# Shaping an antibody Fv against ribosomal protein bL21

The target is the large ribosomal subunit protein bL21 from Chlorobiales; the sequence shown may be one domain of it.

Target sequence: MRALVEISDKQFFVTEGEKLFVPTQKAEAGDTLTFEKVLLQSDGAAASLSPSCKVTAKLLRHIKGDKVTVFKKKRRKRYRVTRGHRQGFSEIEILSVA

The binder is an antibody Fv with a heavy chain (HC) and a light chain (LC), each numbered sequentially from its first residue.

Starting design: VH: QVQLQQSGPELVRPGVSVKISCKGSGYTFTSGNMHWVKQSHAKSLEWIGVFFLVFNYINYNQKFKGRATMTVDKSSSTAYMELARLTSEDSAIYYCARDPGGPGLYLDMDYWGQGTSVTVSS VL: DIVLTQSPASLAVSLGQRATISCRASESVLLGSSNQLNWFQQKPGQPPKLLISAASSLESGVPARFIGSGSGTDFSLNIHPVEEDDTAMYFCQQQYMLPLTFGGGTKLEIK

The two are predicted to dock like this:
């Protein structure tokens, strides 16, 4: 129950019943996500290259990574720009690989 | 005992291709997966890709896609990696490495070839 | 791509002492309870050798004095006691997502 799946143009090894962090998904906590671009699948006894497999997942939460401060100063104008910037992730739980 | 025997050193000019061989023995060749890894002079390791032999499916590192071509000859238990349009930045040691395959899809590269030195000089 | 940052770049350790090598991932490599992080040893003139899989699982034939630990983004390899034969480069490597990536390496020397 493990697959190589494409999520947001990145390829992840996922395992049924396990949680992982992926790039931020457009969904709310509790929503079910379906990923259809499955490159490889294994059911514990055999592995296959099959497009008929889908990965379903439950979105658990969105989180932000470490804060990165971006500082800018334009040459011809005297001003400062400081903003907090965090890379976002979604925690998902793999419900099924089928 | 698992062994991976690679082809010998290559000295080539810029702009040509090189094809490196990796002969596996001591295991069922078609049940494992074959990886290729580049090690530059700075000792850094870069993964080129994996050939999933059970599926005849290849996953390339995007950095090498379009220049690297991985093939296998199952009857001789030999994997090949061809790298095209060589530049001096391609001068490196190239390794084949296998993982045991199987249903878990874990890519633990547990046996490596001795490496093939490629030198690209003008 | 997941960037793995190793520290230190090199260290020299007296015979019988402890060597500690760190690996920090740019993103978590934790899949459920399994960390998708491996450690490799490369002795001079040799290919890399897999030492540890899943952050802490020793490969067959690897001495128990090699201890991998950590989770998520922060990992370490401890070698204690350090022996003469441990002179090598050490690399961490992740398989949480493709492409597979390696740390920059840590050179261990025995003084």
């Amino acid at each position: 129950m493990r697959a190589l799946v494409e999520i947001s143009d990145k390829q992840f090894f996922v395992t049924e019943g396990e949680k992982l962090f992926v790039p931020t998904q457009k969904a709310e906590a509790g929503d079910t996500l379906t990923f259809e671009k499955v490159l490889l699948q294994s059911d514990g006894a055999a592995a296959s290259l099959s497009p008929s497999c889908k990965v379903t997942a439950k979105l658990l939460r969105h989180i932000k990574g470490d804060k990165v401060t971006v500082f800018k100063k334009k040459r011809r104008k005297r001003y400062r720009v400081t903003r907090g910037h965090r890379q976002g992730f979604s925690e998902i739980e793999i419900l099924s690989v089928a | 005992q698992v062994q991976l025997q690679q082809s010998g050193p290559e000295l080539v000019r810029p702009g040509v291709s090189v094809k490196i061989s990796c002969k596996g023995s001591g295991y069922t060749f078609t049940s494992g997966n074959m990886h290729w890894v580049k090690q530059s002079h700075a000792k850094s390791l870069e993964w080129i890709g994996v050939f999933f032999l059970v599926f005849n499916y290849i996953n390339y590192n995007q950095k090498f896609k379009g220049r690297a071509t991985m093939t296998v000859d199952k009857s001789s238990s030999t994997a090949y990696m061809e790298l095209a349009r060589l530049t001096s930045e391609d001068s490196a040691i190239y390794y084949c490495a296998r993982d045991p395959g199987g249903p878990g899809l874990y890519l633990d590269m547990d046996y490596w070839g001795q490496g093939t030195s490629v030198t690209v000089s003008s | 791509d997941i960037v793995l940052t190793q520290s230190p770049a090199s260290l020299a350790v007296s015979l019988g002492q402890r060597a500690t090598i760190s690996c920090r991932a740019s993103e978590s490599v934790l899949l459920g309870s399994s960390n998708q992080l491996n450690w490799f040893q490369q002795k001079p003139g040799q290919p890399p050798k897999l030492l540890i899989s899943a952050a802490s699982s020793l490969e067959s034939g690897v001495p128990a004095r090699f201890i991998g630990s950590g989770s998520g983004t922060d990992f370490s390899l401890n070698i204690h006691p350090v022996e003469e034969d441990d002179t090598a480069m050490y690399f961490c490597q992740q398989q949480y997502m493709l492409p597979l990536t390696f740390g920059g390496g840590t050179k261990l020397e025995i003084k």

Every structure and outcome below was computed by a structure prediction model, and none has been checked by experiment.

## The light-chain loops over F12, V14 and L20

Step 1 tested LC Y96F in CDR-L3. For Y96F, binding to the target was predicted to be higher, and the substitution was carried forward. In the starting design, LC Y96 packed against target F12 and L20, and its side chain hydrogen-bonded to the backbone of target F21. F96 gave up that bond but kept both packing contacts. Elsewhere, LC L31 gained contact with target V14, while LC S28 lost target F21. A likely reason for the gain is that a wholly nonpolar ring suits the greasy F12 and L20 surface.

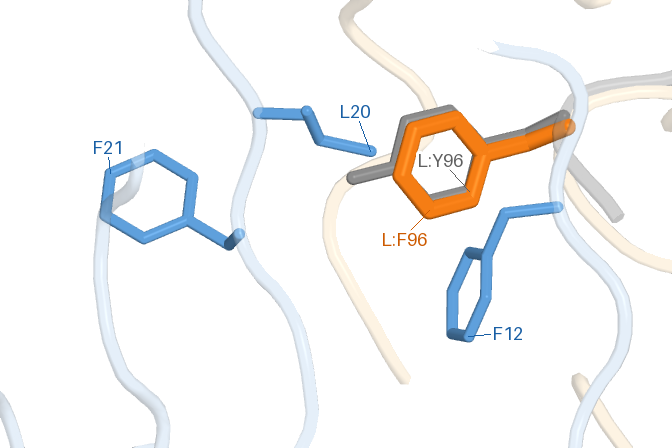
LC Y96F beside target F12, L20 and F21, with the old side chain in gray, the new one in orange and the target's residues in blue. Each close-up shows one of several predicted models, with close polar atoms joined by dashes; the text goes by what most predictions agree on, which may be fewer bonds.

Step 2 joined LC L31K + L98Y, in CDR-L1 and CDR-L3. Per the model, the pair probably lowered affinity for the target by a large margin, so the baseline stayed. L31 had packed on target V14, E18 and L20. L98 had packed on target L4 and F13 while sharing a backbone-to-backbone hydrogen bond with Q11. The model could place neither new side chain with confidence. Lysine may have brought an unwelcome charge to V14 and L20, but the pair does not show which substitution did the harm.

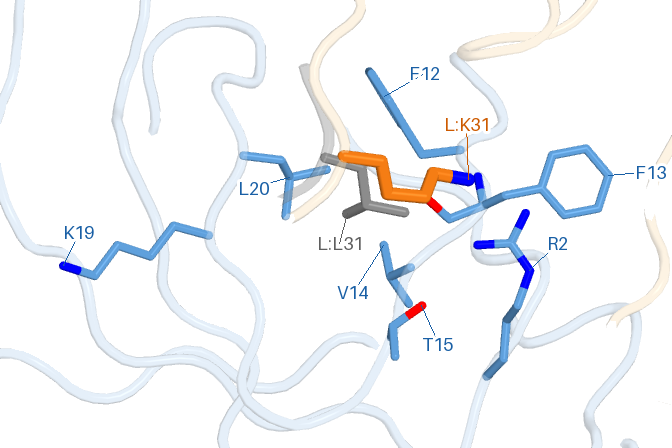
LC L31K, laid onto the earlier design's pose, near target V14, K19 and L20.

## CDR-H3 at R2 and F13, with its light-chain neighbors

Step 3 placed a charge in CDR-H3 with HC L105E. The variant was predicted to lose a great deal of affinity, and it was set aside. L105 had packed on target R2, A3, F13, L40, Q41 and S42, a broad set of contacts for one side chain. No reliable position emerged for E105. Although R2 is positively charged, the likelier influence was the cost of putting a charged group against F13 and L40.

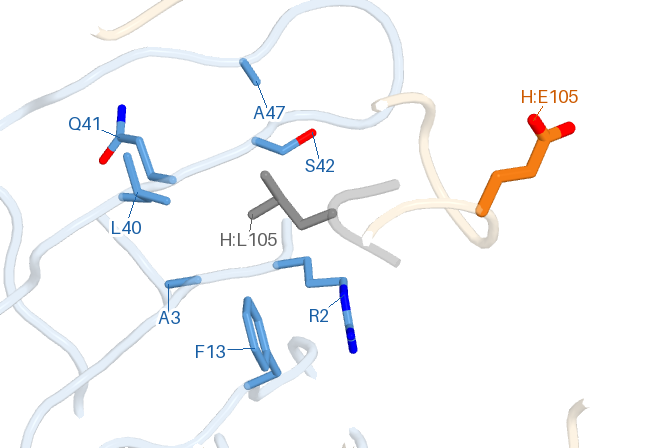
HC L105E, laid onto the earlier design's pose, among target R2, F13, L40 and S42.

Step 4 returned to CDR-L3 with LC M97F. For M97F, binding to the target was predicted to be far lower, and the baseline was kept. M97 had packed on target K10 and F12, whereas F97 had no dependable placement. Both side chains are nonpolar, so polarity is not the issue; the stiffer, bulkier ring may simply have fitted less well than flexible methionine.

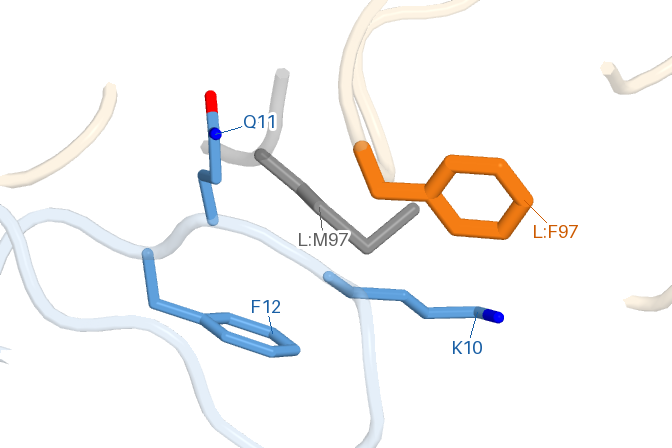
LC M97F beside target K10, Q11 and F12.

Step 5 revisited CDR-L1 with LC L31Y alone. Per the model, L31Y probably lowered affinity for the target, again by a large margin, and was not adopted. The leucine's contacts with target V14, E18 and L20 had no trustworthy counterpart in the tyrosine model. The larger aromatic side chain was possibly too big for the space leucine had filled.

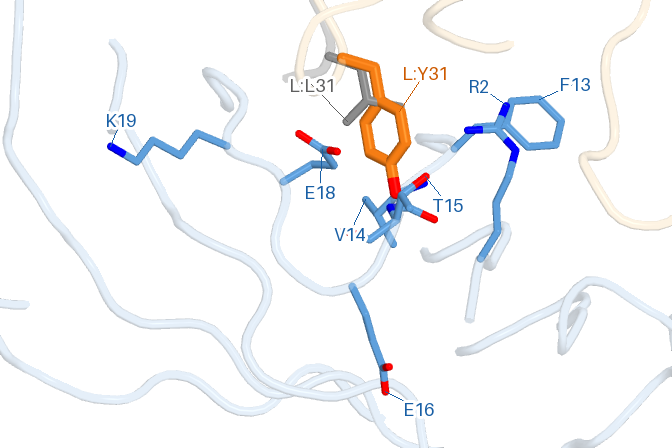
LC L31Y, laid onto the earlier design's pose, near target V14, E18 and K19.

Step 6 combined HC Y106R + LC F96R. The double variant was predicted to lose affinity, a clear drop though not among the largest, and the baseline stood. Y106 had packed on target R2, and F96 on target F12 and L20. Neither arginine was placed with certainty. Two inferences fit: R106 would meet the like charge of R2, and R96 would set a charge on a nonpolar patch. The pair does not divide the loss between them.

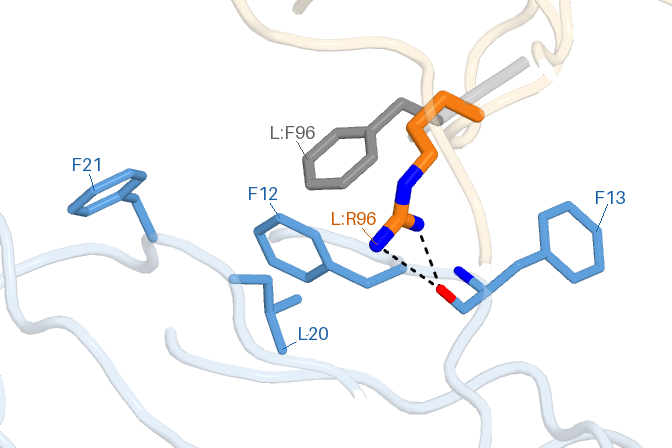
LC F96R next to target F12, L20 and F21.

Step 7 changed a glycine in CDR-L1, LC G32H. For G32H, binding to the target was predicted to be far lower, so the glycine remained. G32 had met target K19 through a backbone-to-backbone hydrogen bond, and the model offered no firm pose for H32. Glycine has no side chain, so the added bulk of histidine probably disturbed this close backbone approach.

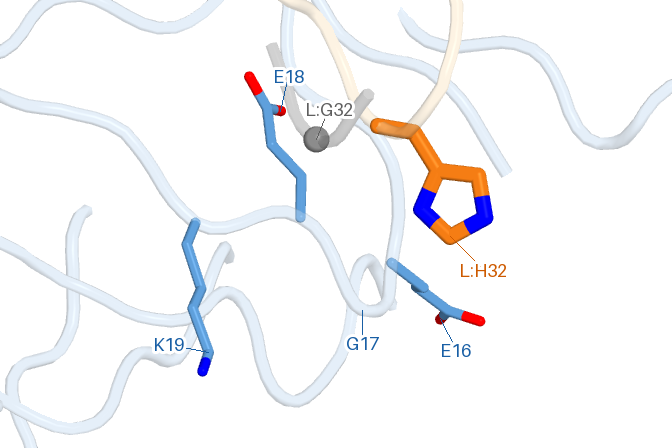
LC G32H near target G17, E18 and K19.

Step 8 paired LC F96R + L98N, both in CDR-L3. Per the model, the pair probably lowered affinity for the target sharply, and the baseline was unchanged. F96 had covered target F12 and L20; L98 had covered L4 and F13 and bonded to Q11 through its backbone. Both replacements were left without a settled position. Each put a polar or charged group where a nonpolar one had packed, which may explain the loss, though their shares cannot be separated.

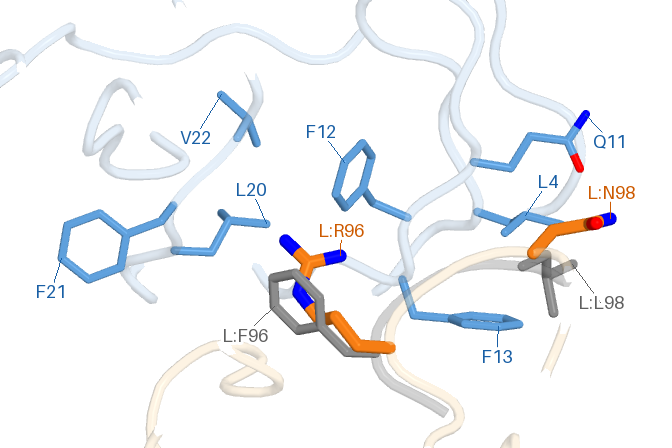
LC F96R + L98N, laid onto the earlier design's pose, near target L4, F12, F13 and L20.

## The heavy chain at R2, Q11 and L40

Step 9 tested HC G104D in CDR-H3. The variant was predicted to gain affinity and became the new baseline. Before and after, residue 104 used its backbone to hydrogen-bond with target R2, and the aspartate side chain added no listed contact. The contacts therefore do not explain the gain. Attraction between the new negative charge and the positive R2 is possible, but only an inference.

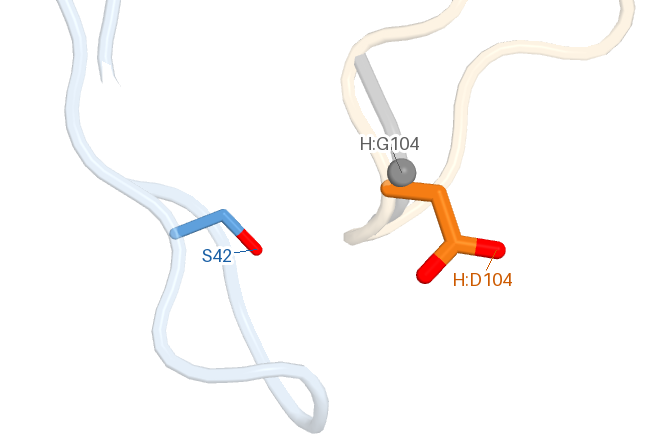
HC G104D, with target S42 drawn nearby.

Step 10 made four changes together: HC F55H + Y57D + L105Y + LC L31S. For this set, binding to the target was predicted to be far lower, and none was kept. In CDR-H2, F55 had packed on target L40, A47, S48 and L49, and Y57 on L49. L105 had packed on target R2, F13, L40 and S42, and LC L31 on V14, E18 and L20. None of the replacements had a confident placement. The set generally swapped nonpolar surface for polar groups, a plausible cost, but no single change can be blamed.

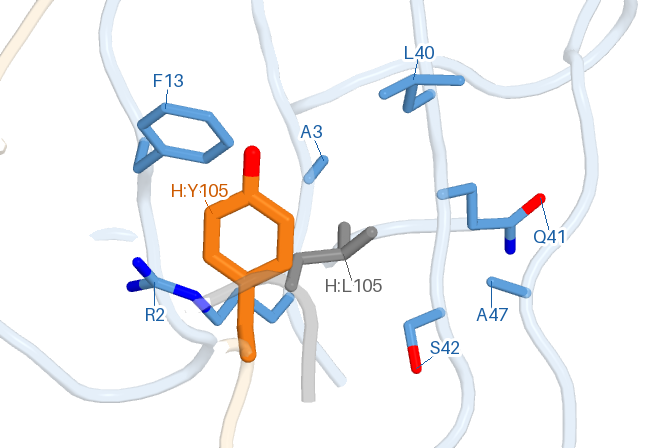
HC L105Y, laid onto the earlier design's pose, among target R2, F13, L40 and S42.

Step 11 joined HC N59Y + Y106E. Per the model, the pair probably lowered affinity for the target by a wide margin, and the baseline held. N59, in CDR-H2, had hydrogen-bonded to target Q11; Y59 kept that bond and also packed on Q11. Y106 had packed on target R2, but E106 made only faint contact with it. The shorter glutamate may have offered too little surface, despite its favorable charge. The surviving Q11 contacts do not prove N59Y harmless.

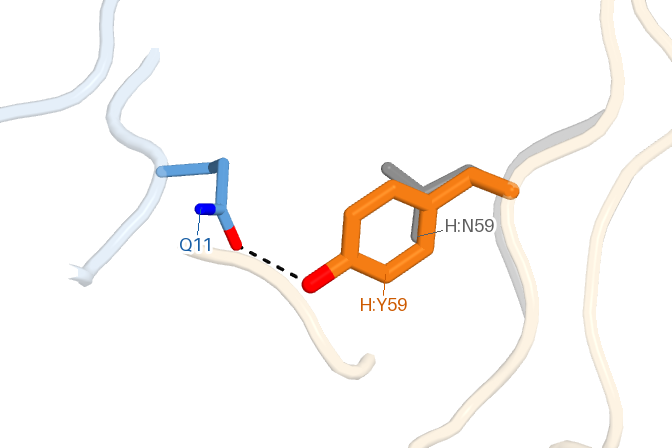
HC N59Y beside target Q11.

## CDR-H3 and CDR-H2 along G44 to L49

Step 12 combined HC P103F + LC L31Q. The double variant was predicted to gain affinity, and both substitutions were carried forward. P103 had bonded to target S42 through its backbone and packed on G44, A45 and A46; F103 kept all this and added A47. Q31 retained leucine's packing on V14, E18 and L20, while its side chain hydrogen-bonded to the backbone of target F13 and T15. HC L105 also gained a backbone hydrogen bond to R2. The extra packing and bonding may both have helped, but their contributions were not isolated.

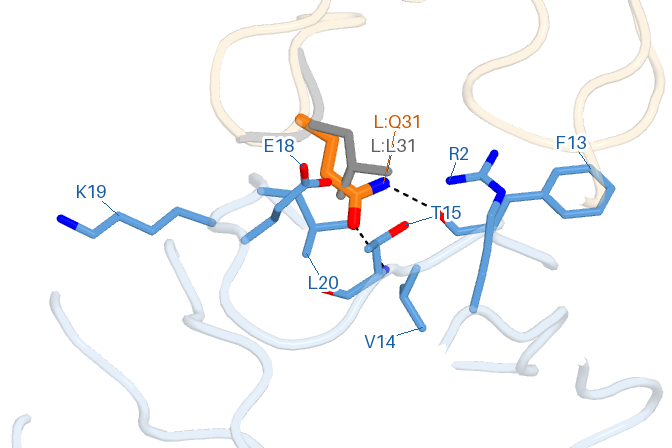
LC L31Q near target F13, T15, E18 and L20.

Step 13 brought HC F55I + N56G + F103I + LC N35S. For this set, binding to the target was predicted to be higher, and all four became part of the baseline. I55 kept target L40 and A47 but lost the phenylalanine's contacts with Q41 and S48. I103 kept its backbone bond to S42 and its packing on A45 and A46, losing G44 and A47. Neither residue 56 nor LC residue 35 had a steady target contact before or after. HC L105 gained packing on Q41. With fewer direct contacts overall, the contact list does not account for the gain.

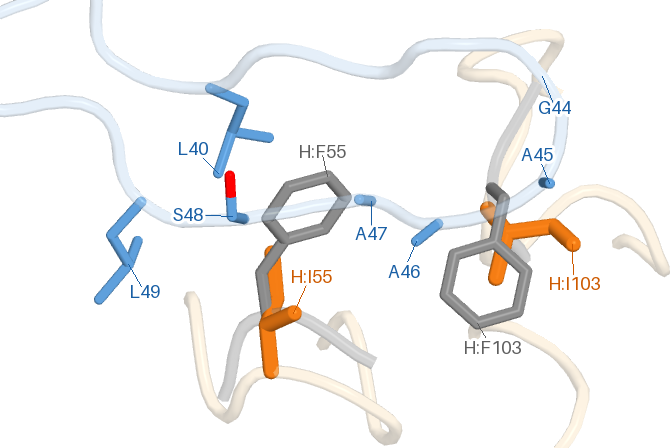
HC F55I and F103I near target L40, A45, A46 and A47.

Step 14 trimmed two heavy-chain side chains, Y57A + L105A. Per the model, the pair probably lowered affinity for the target greatly, and it was rejected. Y57 had packed on target L4, L40 and L49. L105 had packed on R2, A3, F13, L40, Q41 and S42, besides its backbone bond to R2. Neither alanine was confidently placed. Lost nonpolar surface is the probable reason, with the two shares unresolved.

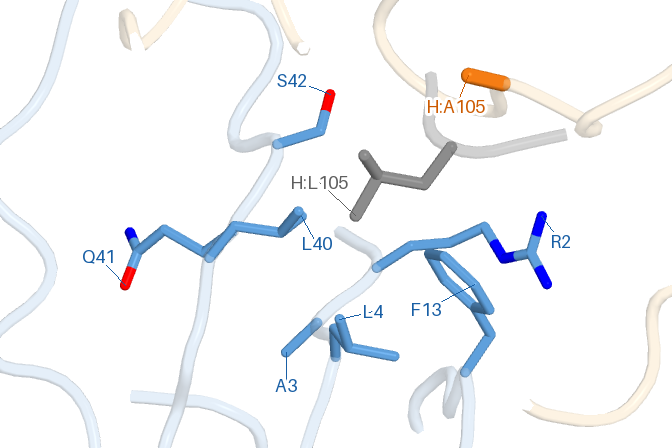
HC L105A among target R2, F13, L40 and S42.

## Both chains from K10 to L49

Step 15 grouped HC L105W + Y106W + LC E27N + L98S. The variant was predicted to lose affinity heavily, and the baseline remained. W105 kept no steady target contact, and W106 only grazed R2 and S42. In CDR-L1, E27 had formed a salt bridge with target K10 and packed on F89; N27 made only slight contact with Q87 and F89. S98 kept its backbone bond to Q11 and packing on F13, but lost L4. HC I103 also exchanged its S42, A45 and A46 contacts for a backbone-to-backbone bond with G44. New contacts from I55 to L49 and N59 to L4 did not offset the predicted loss, whose source remains mixed.

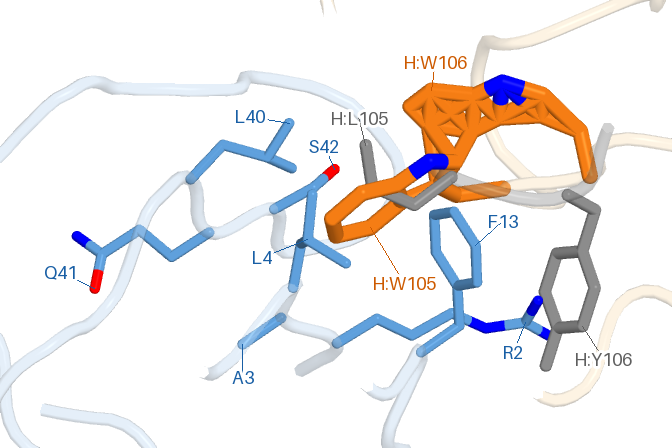
HC L105W + Y106W near target R2, F13, L40 and S42.

Step 16 isolated HC F52V in CDR-H2. For F52V, binding to the target was predicted to be lower, a plain loss, so F52 stayed. F52 had packed on target L40, and V52 made no steady contact. I55 gained L49, and D104 gained a backbone bond to R2, yet the prediction still fell. Valine was probably too small to replace the phenylalanine's surface.

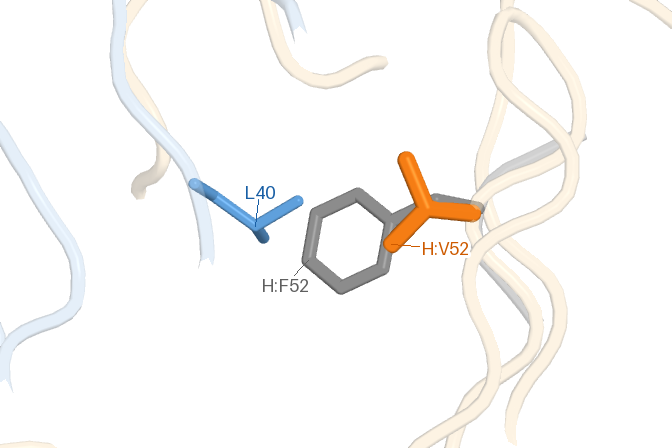
HC F52V beside target L40.

Step 17 paired HC Y57V + LC Q31F. Per the model, the pair probably lowered affinity for the target severely, and neither was adopted. Y57 had packed on target L4, L40 and L49. Q31 had packed on V14, E18 and L20 and hydrogen-bonded to the backbone of F13 and T15. Neither new side chain was placed reliably. Phenylalanine cannot make glutamine's side-chain hydrogen bonds, one likely cost, but Y57V may have contributed too.

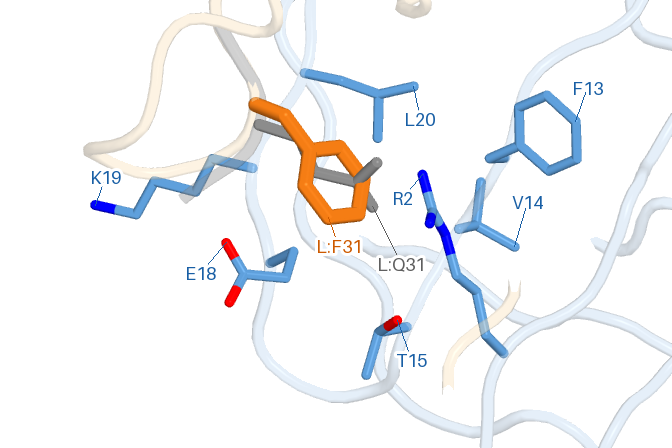
LC Q31F near target F13, T15, E18 and L20.

Step 18 combined HC F52Y + Y106I + LC L30W + L98G. The variant was predicted to lose much of its affinity, and the baseline was retained. Y52 still packed on target L40. I106 moved from R2 to F13, and W30 turned a faint touch on K19 and L20 into packing on K19 and F21. G98 kept its backbone bond to Q11 but lost its packing on L4 and F13, as expected without a side chain. HC L105 lost its R2 bond and F13 contact, and L107 also left F13. New bonds from D104 to R2 and Q31 to E18 did not rescue the prediction, and no one substitution can be singled out.

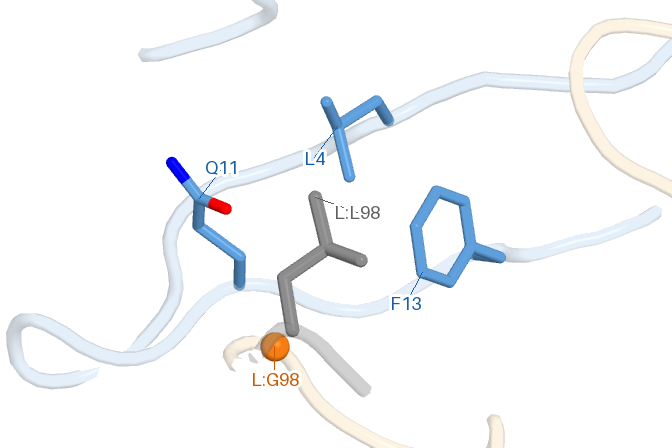
LC L98G near target L4, Q11 and F13.

## The assembled interface

The baseline left by step 13 was the overall best, predicted to bind far better than the starting design. It carries HC F55I, N56G, P103I and G104D, with LC L31Q, N35S and Y96F.

Final design: VH: QVQLQQSGPELVRPGVSVKISCKGSGYTFTSGNMHWVKQSHAKSLEWIGVFFLVIGYINYNQKFKGRATMTVDKSSSTAYMELARLTSEDSAIYYCARDPGGIDLYLDMDYWGQGTSVTVSS VL: DIVLTQSPASLAVSLGQRATISCRASESVLQGSSSQLNWFQQKPGQPPKLLISAASSLESGVPARFIGSGSGTDFSLNIHPVEEDDTAMYFCQQQFMLPLTFGGGTKLEIK

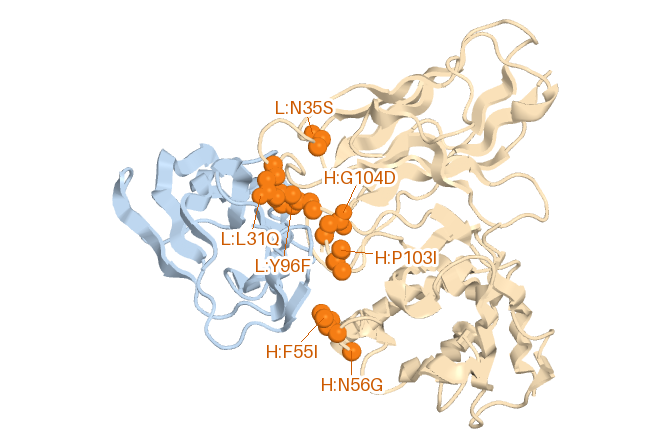
The whole final complex, with the target in pale blue, the binder in pale orange and the side chains that differ from the start as orange spheres.

## What bL21 asks of a binder

The predictions favor a nonpolar heavy-chain core. Leucine at HC 105 spans target R2, F13 and L40; glutamate failed there alone, while tyrosine, alanine and tryptophan failed in combinations. Phenylalanine at HC 52 suits L40 better than valine. At HC 57, tyrosine covers L4, L40 and L49, and every set replacing it lost ground. Isoleucine served at HC 55 and 103, though only as part of a group. Y106 is best kept against R2, with the caution that its replacements always had company.

On the light chain, the predictions favor phenylalanine at 96, facing F12 and L20, flexible methionine at 97 and glycine at 32. Position 31 favors glutamine, which joins packing to hydrogen bonding; tyrosine failed alone, and lysine, serine and phenylalanine failed in combinations. Leucine at 98 fills the space by L4 and F13, while E27 offers a charge to K10, although neither was tested alone.

The main things to avoid are charges on the F12, F13, L20 and L40 surfaces, side chains cut too short to reach them, and added bulk where the fit is close. Aspartate at HC 104 is a reminder that a predicted gain can come without a visible new contact.